Substitutions in a minibinder against an ASCH domain-containing protein

The target is an ASCH domain-containing protein from Actinomycetes.

Target sequence: MKALTIRQPWADAIAHQTKRLENRTWKTNYRGLVLIHAAAAPDRTAIVYGPRPDTRSAVIATARISDCHYSDDGRCCGPWGDENVYHWTLTDVSTLPEPVPCKGRLGLWTPAADIVTAVLEQEREAVR

Starting binder sequence: MDFIDEFKKLLFRSLGEARRRRRRPIELSEEDKELIRRVLEFMEDDDGKEAFFREINRFAESNDRDDDDPDDIEDVMEEMFREAREYKKRLR

Structure prediction before any mutation:
Amino acid sequence: MKALTIRQPWADAIAHQTKRLENRTWKTNYRGLVLIHAAAAPDRTAIVYGPRPDTRSAVIATARISDCHYSDDGRCCGPWGDENVYHWTLTDVSTLPEPVPCKGRLGLWTPAADIVTAVLEQEREAVR
Amino acid sequence: MDFIDEFKKLLFRSLGEARRRRRRPIELSEEDKELIRRVLEFMEDDDGKEAFFREINRFAESNDRDDDDPDDIEDVMEEMFREAREYKKRLR
């Protein structure tokens, strides 16, 4: 199981809106569950409509990386894609009721076991 | 690995340039781009990615002062990767 650190507002765009890809200049062969982690620093160049997301340094959702492909024009996956980067396709997005605080890391990183446990406990309770 | 150490030196220099200039692209020589391209090749497999990000995360922890307006190490690195990919011209 892996985690991916993403700056706000893009992490909330995955968790609460329709963003279903991540833009990266490097590809991944990883397929499977990924924890969506909101970074400590936001993307200060982003224009935010509506309330500014304030969750930082925490896991806020779970998803699945189901594909990774290079996109020339950025349009293959809807409006969230950048051009000339890899698009990592996200499916099965599930937002956590309570963010799980933790420090993020660069790249596709392995979360500590206590973070994974806290996330899975919330998923179990939500199914109830 | 010697070329990852060279990449970290380049990254440190490029962070300094970005912080001084704030809104300008970082400047990369042809030699710098070749080094970055070698890093991208190393990252093609999962073991290479893990090794690379382990070193970069250690570098990031050493540069821990962040505040409101730090140059994000990830932003500089992503720009470096993007510039190095343009080194191998894309076809339209």

All structures here are computer models, and every effect on binding is predicted from them rather than measured.

In trial 1, what happens if the binder changes from R to Q at position 90?

Result: Predicted binding is unchanged. Neither side chain at this helix 4 position keeps in contact with the target, so the starting binder remains the working design.

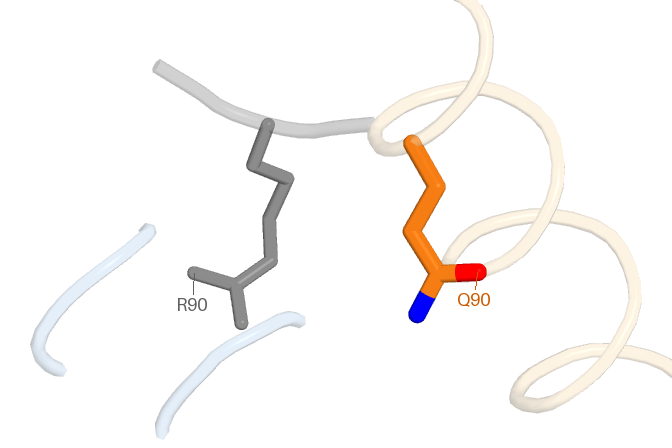
R to Q at position 90, with the old side chain gray and the new one orange; target residues, blue in these close-ups, are too distant to appear. Each close-up shows one of several predicted models, with close polar atoms joined by dashes; the description keeps to bonds found in a majority of the models.

Trial 2 combines D to V at position 46, F to K at 53 and A to Y at 60. How does helix 3 respond?

Result: The set is predicted to be severely damaging, yields no reliable bound model and is dropped. D46 and A60 only grazed the target, but F53 lay against its W26, L106 and G107. A charged lysine probably suits that nonpolar patch poorly, though the other substitutions may contribute.

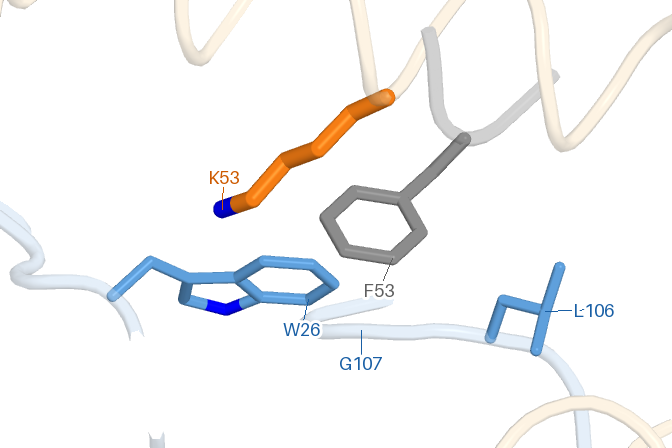
F to K at position 53, with target W26, L106 and G107.

What follows from N to W at position 57 and R to K at 90 in trial 3?

Result: Predicted binding is sharply reduced, with no dependable placement of the binder, and both are discarded. In helix 3, N57 rested against target R105 and L106 and hydrogen-bonded to the L106 backbone. Since position 90 lies outside the interface, replacing that small amide with a bulky ring is the likelier cause.

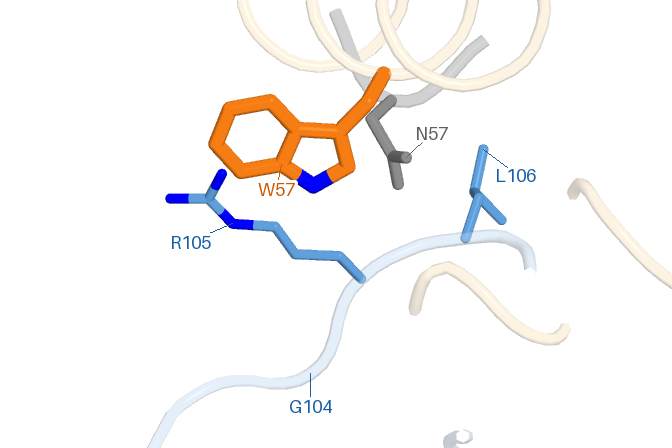
N to W at position 57, with target G104, R105 and L106.

Trial 4 changes E to G at position 61, D to M at 68 and D to V at 69. What does removing these acids do?

Result: It is predicted to weaken binding, and the working design stands. Glycine loses the salt bridge from binder E61 to target R105 and may also loosen helix 3. In helix 4, M68 finds no partner and V69 only brushes target A41. Binder D71 also meets A41, apparently without making up the loss.

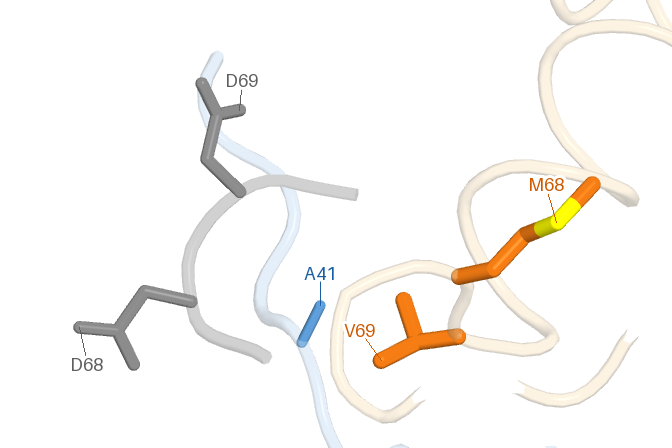
D to V at position 69 and D to M at 68, with target A41.

What about I to M at position 56, alone, in trial 5?

Result: The substitution is predicted to strengthen binding, and M56 enters the working design. Both residues sit in helix 3 and make only glancing contact with target L106, so the contacts do not explain the gain.

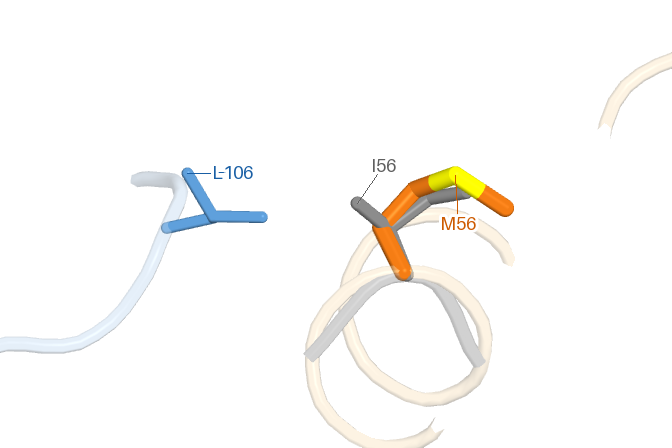
I to M at position 56, with target L106.

Trial 6 pairs F to L at position 53 with E to Y at 86. How does the complex fare?

Result: The pair is predicted to destabilize it greatly and is rejected. Binder L53 keeps target G107 but loses W26 and L106, while position 86 stays clear of the interface. The binder moves, bringing its Y87 against target N84 and its L91 against N23 and V85. Leucine may lack the broad face needed to span the patch.

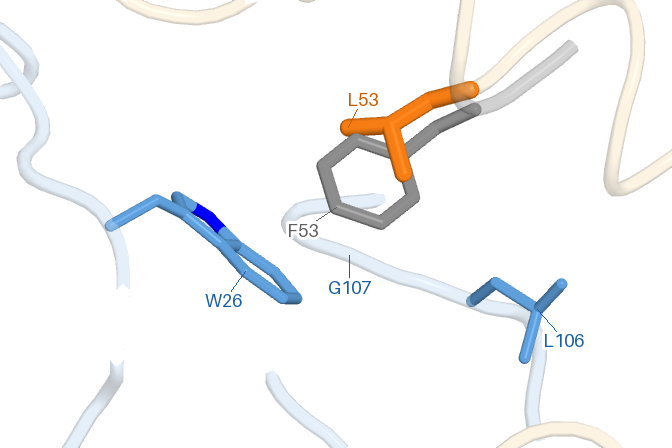
F to L at position 53, with target W26, L106 and G107.

What do F to I at position 53, P to V at 70 and R to S at 85 bring in trial 7?

Result: They are predicted to diminish binding greatly, and none is kept. The binder settles differently, with I53 merely skimming the patch that F53 covered. In helix 4, V70 meets target R105 and L106 instead of R44, and S85 loses the hydrogen bond to the target's T25 backbone. Losing the aromatic ring is again a plausible cause, though not an isolated one.

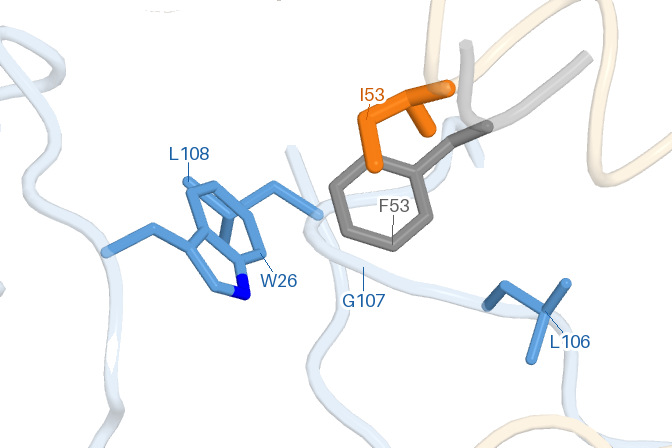
F to I at position 53, with target W26, L106, G107 and L108.

Does D to E at position 67 matter in trial 8?

Result: It is predicted to be tolerated, with no gain, so D67 stays. The longer acid preserves the charge in helix 4, and neither version has a lasting target partner here.

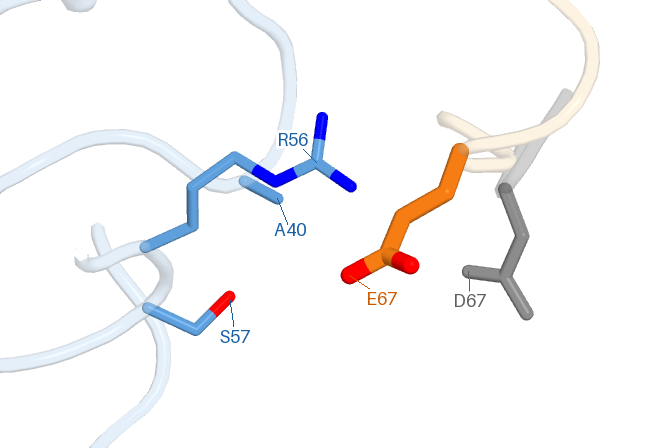
D to E at position 67, with target A40, R56 and S57.

Trial 9 introduces N to M at position 57, M to E at 77 and E to P at 78. What is their effect?

Result: Predicted binding is drastically reduced, no trustworthy complex emerges, and the set is dropped. Methionine cannot reproduce the side-chain hydrogen bond from binder N57 to the target's L106 backbone, and E77 puts a charge where M77 grazed that leucine. Proline removes the acid that hydrogen-bonded to target T25 and may kink helix 4. Any of these could be responsible.

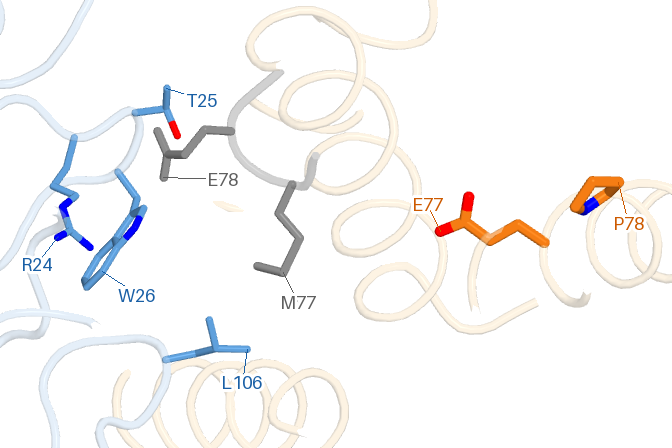
E to P at position 78 and M to E at 77, overlaid on the earlier pose, with target R24, T25, W26 and L106.

How do F to Y at position 53, I to L at 73 and D to E at 75 fare in trial 10?

Result: Together they are predicted to weaken binding, and they are set aside. Yet binder Y53 retains the ring's contacts and adds a hydrogen bond to target W26, while L73 sits more fully against L106. E75 keeps the salt bridge to target R7 but comes near its like-charged D43. That repulsion, or a hydroxyl in a nonpolar patch, could explain the loss.

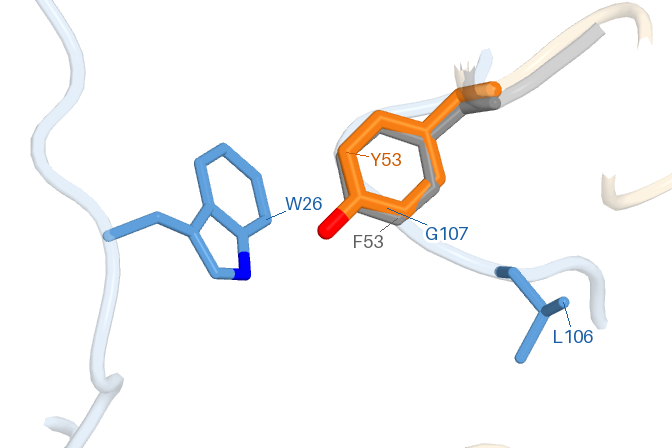
F to Y at position 53, with target W26, L106 and G107.

In trial 11, what comes of D to E at position 72 and D to N at 75?

Result: Predicted binding is about the same, and the working design is retained. Position 72 engages nothing in either form. Binder N75 replaces the salt bridge to target R7 with a hydrogen bond and close contact, suggesting that a neutral polar partner can serve here.

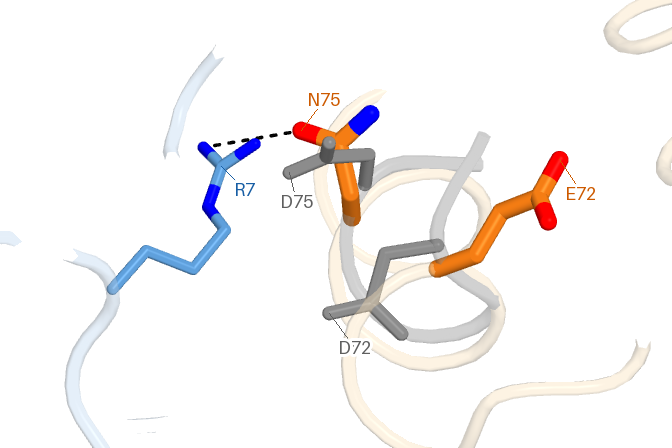
D to N at position 75 and D to E at 72, with target R7.

Trial 12 makes P to I at position 70 and R to H at 85. What does this do?

Result: It is predicted to stabilize the complex, and both join the working design. Binder P70 lay against target R44, whereas I70 meets R105 and L106, plausibly adding nonpolar cover. H85 preserves the hydrogen bond to the target's T25 backbone, and binder D71 gains a backbone hydrogen bond to target R7. Valine at 70 reached the same residues in trial 7, so that contact alone does not guarantee a gain.

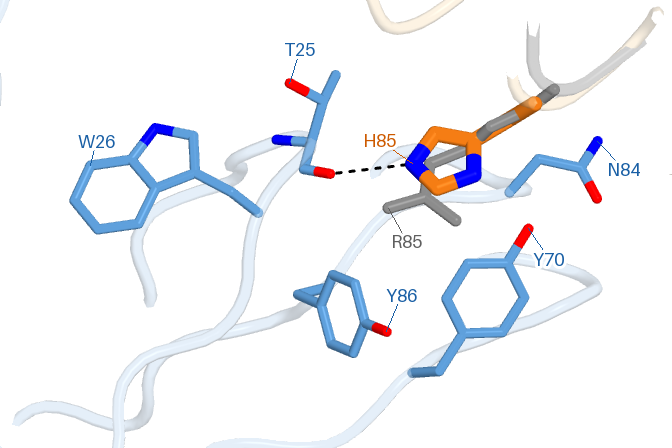
R to H at position 85, with target T25, W26, Y70, N84 and Y86.

What happens with R to G at position 22, F to W at 53 and D to E at 75 in trial 13?

Result: The combination is predicted to be tolerated, without benefit, and is not adopted. Position 22 is in a binder loop outside the interface. W53 covers the same patch as phenylalanine, and E75 still pairs with target R7, so a longer acid is not always costly.

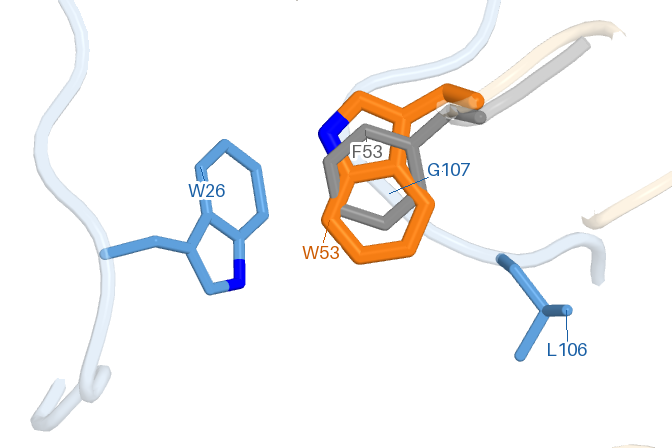
F to W at position 53, with target W26, L106 and G107.

Trial 14 tries D to R at position 67 and D to E at 71. Is there a difference?

Result: Predicted binding is essentially unchanged, and both aspartates stay. Position 67 just brushes target A40 with either charge. Binder E71 keeps the hydrogen bond to the A40 backbone and rests against target R7, A39 and A41, perhaps offsetting the hydrogen bonds D71 made to R7 and A41.

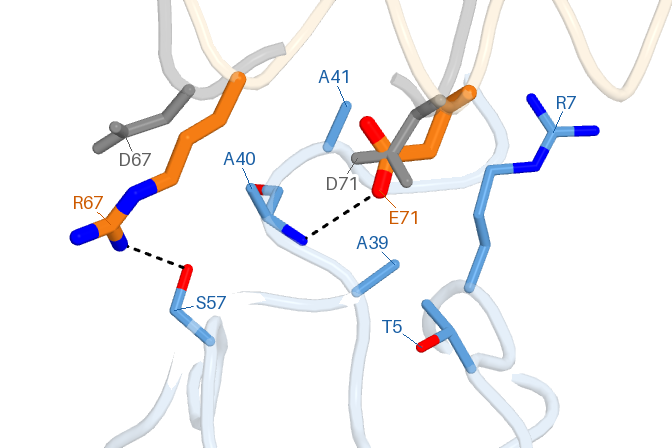
D to E at position 71 and D to R at 67, with target T5, R7, A39, A40, A41 and S57.

In trial 15, how does F to W at position 53 combine with E to G at 74?

Result: Predicted binding holds level, so neither is carried forward. W53 keeps the ring's contacts, while G74 gives up the salt bridge to target R24 and most contact with L106. Binder K49 and F81 also lose contacts. New salt bridges, from binder E44 to target K27 and binder D72 to target R7, may compensate.

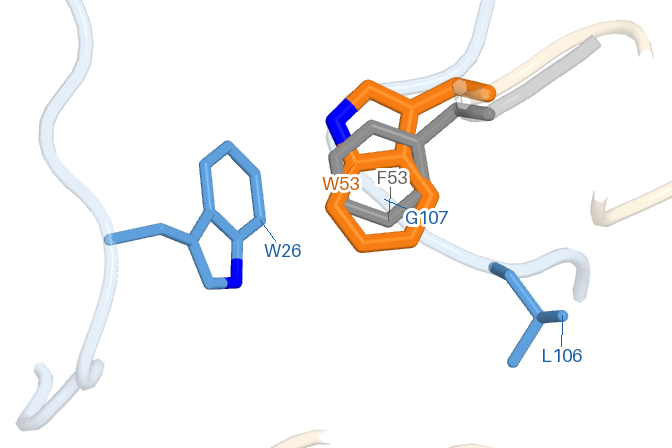
F to W at position 53, with target W26, L106 and G107.

What do I to S at position 36, F to W at 53 and M to I at 77 do in trial 16?

Result: They are predicted to boost binding, and all enter the working design. Position 36, in helix 2, touches no target residue, W53 spans the usual patch, and I77 loses a faint contact with target L106. Binder D68 now meets target A41, D72 pairs with R7, and E78 rests against R24. Subtle repacking may be responsible; tryptophan cannot take the credit alone, since its earlier combinations brought no gain.

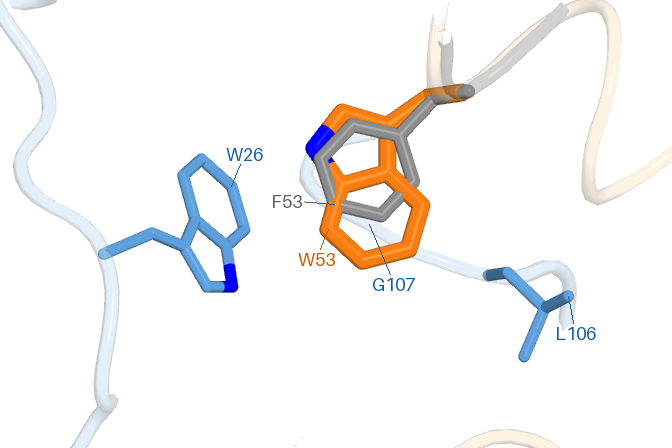
F to W at position 53, with target W26, L106 and G107.

What does K to R at position 89 change in trial 17?

Result: Predicted binding is unchanged, and K89 stays. This helix 4 residue trades a hydrogen bond to target N84 for one to target Y70, apparently an even exchange.

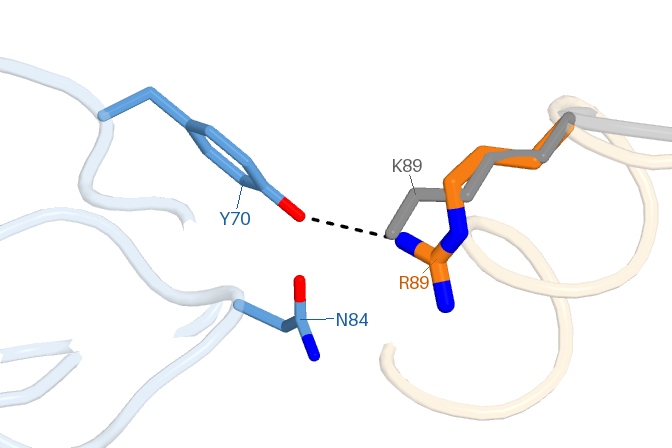
K to R at position 89, with target Y70 and N84.

The best design overall comes from trial 16. It carries S36, W53, M56, I70, I77 and H85, has a confidently modelled interface, and is predicted to bind far better than the start.

Final binder sequence: MDFIDEFKKLLFRSLGEARRRRRRPIELSEEDKELSRRVLEFMEDDDGKEAFWREMNRFAESNDRDDDDIDDIEDVIEEMFREAHEYKKRLR

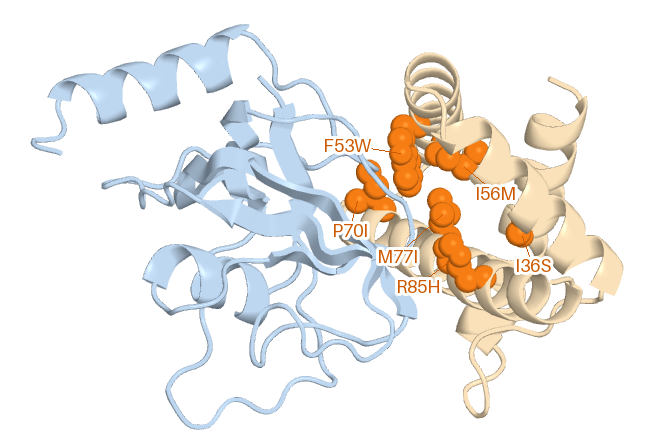
The final complex, with the target pale blue, the binder pale orange and the side chains that differ from the start as orange spheres.

For this target, the predictions favor phenylalanine or tryptophan at binder position 53, spanning target W26, L106 and G107. They also favor nonpolar residues around target L106, namely isoleucine at 70 and 73 and methionine at 56, the only gain traced to a single substitution.

Around that core, the favored design keeps binder N57 bonded to the target's L106 backbone, E78 and H85 bonded to T25, and D71 bonded to the A40 and A41 backbone. Acids face the target's arginines: E61 at R105, E74 at R24, and D72 and D75 at R7. Those at 74 and 75 appear replaceable in the combinations tried.

The predictions argue against lysine, leucine or isoleucine at 53, tryptophan or methionine at 57, glycine at 61 and proline at 78, and they give tyrosine at 53 no support. Each was tried alongside other substitutions, so these cautions remain inferences.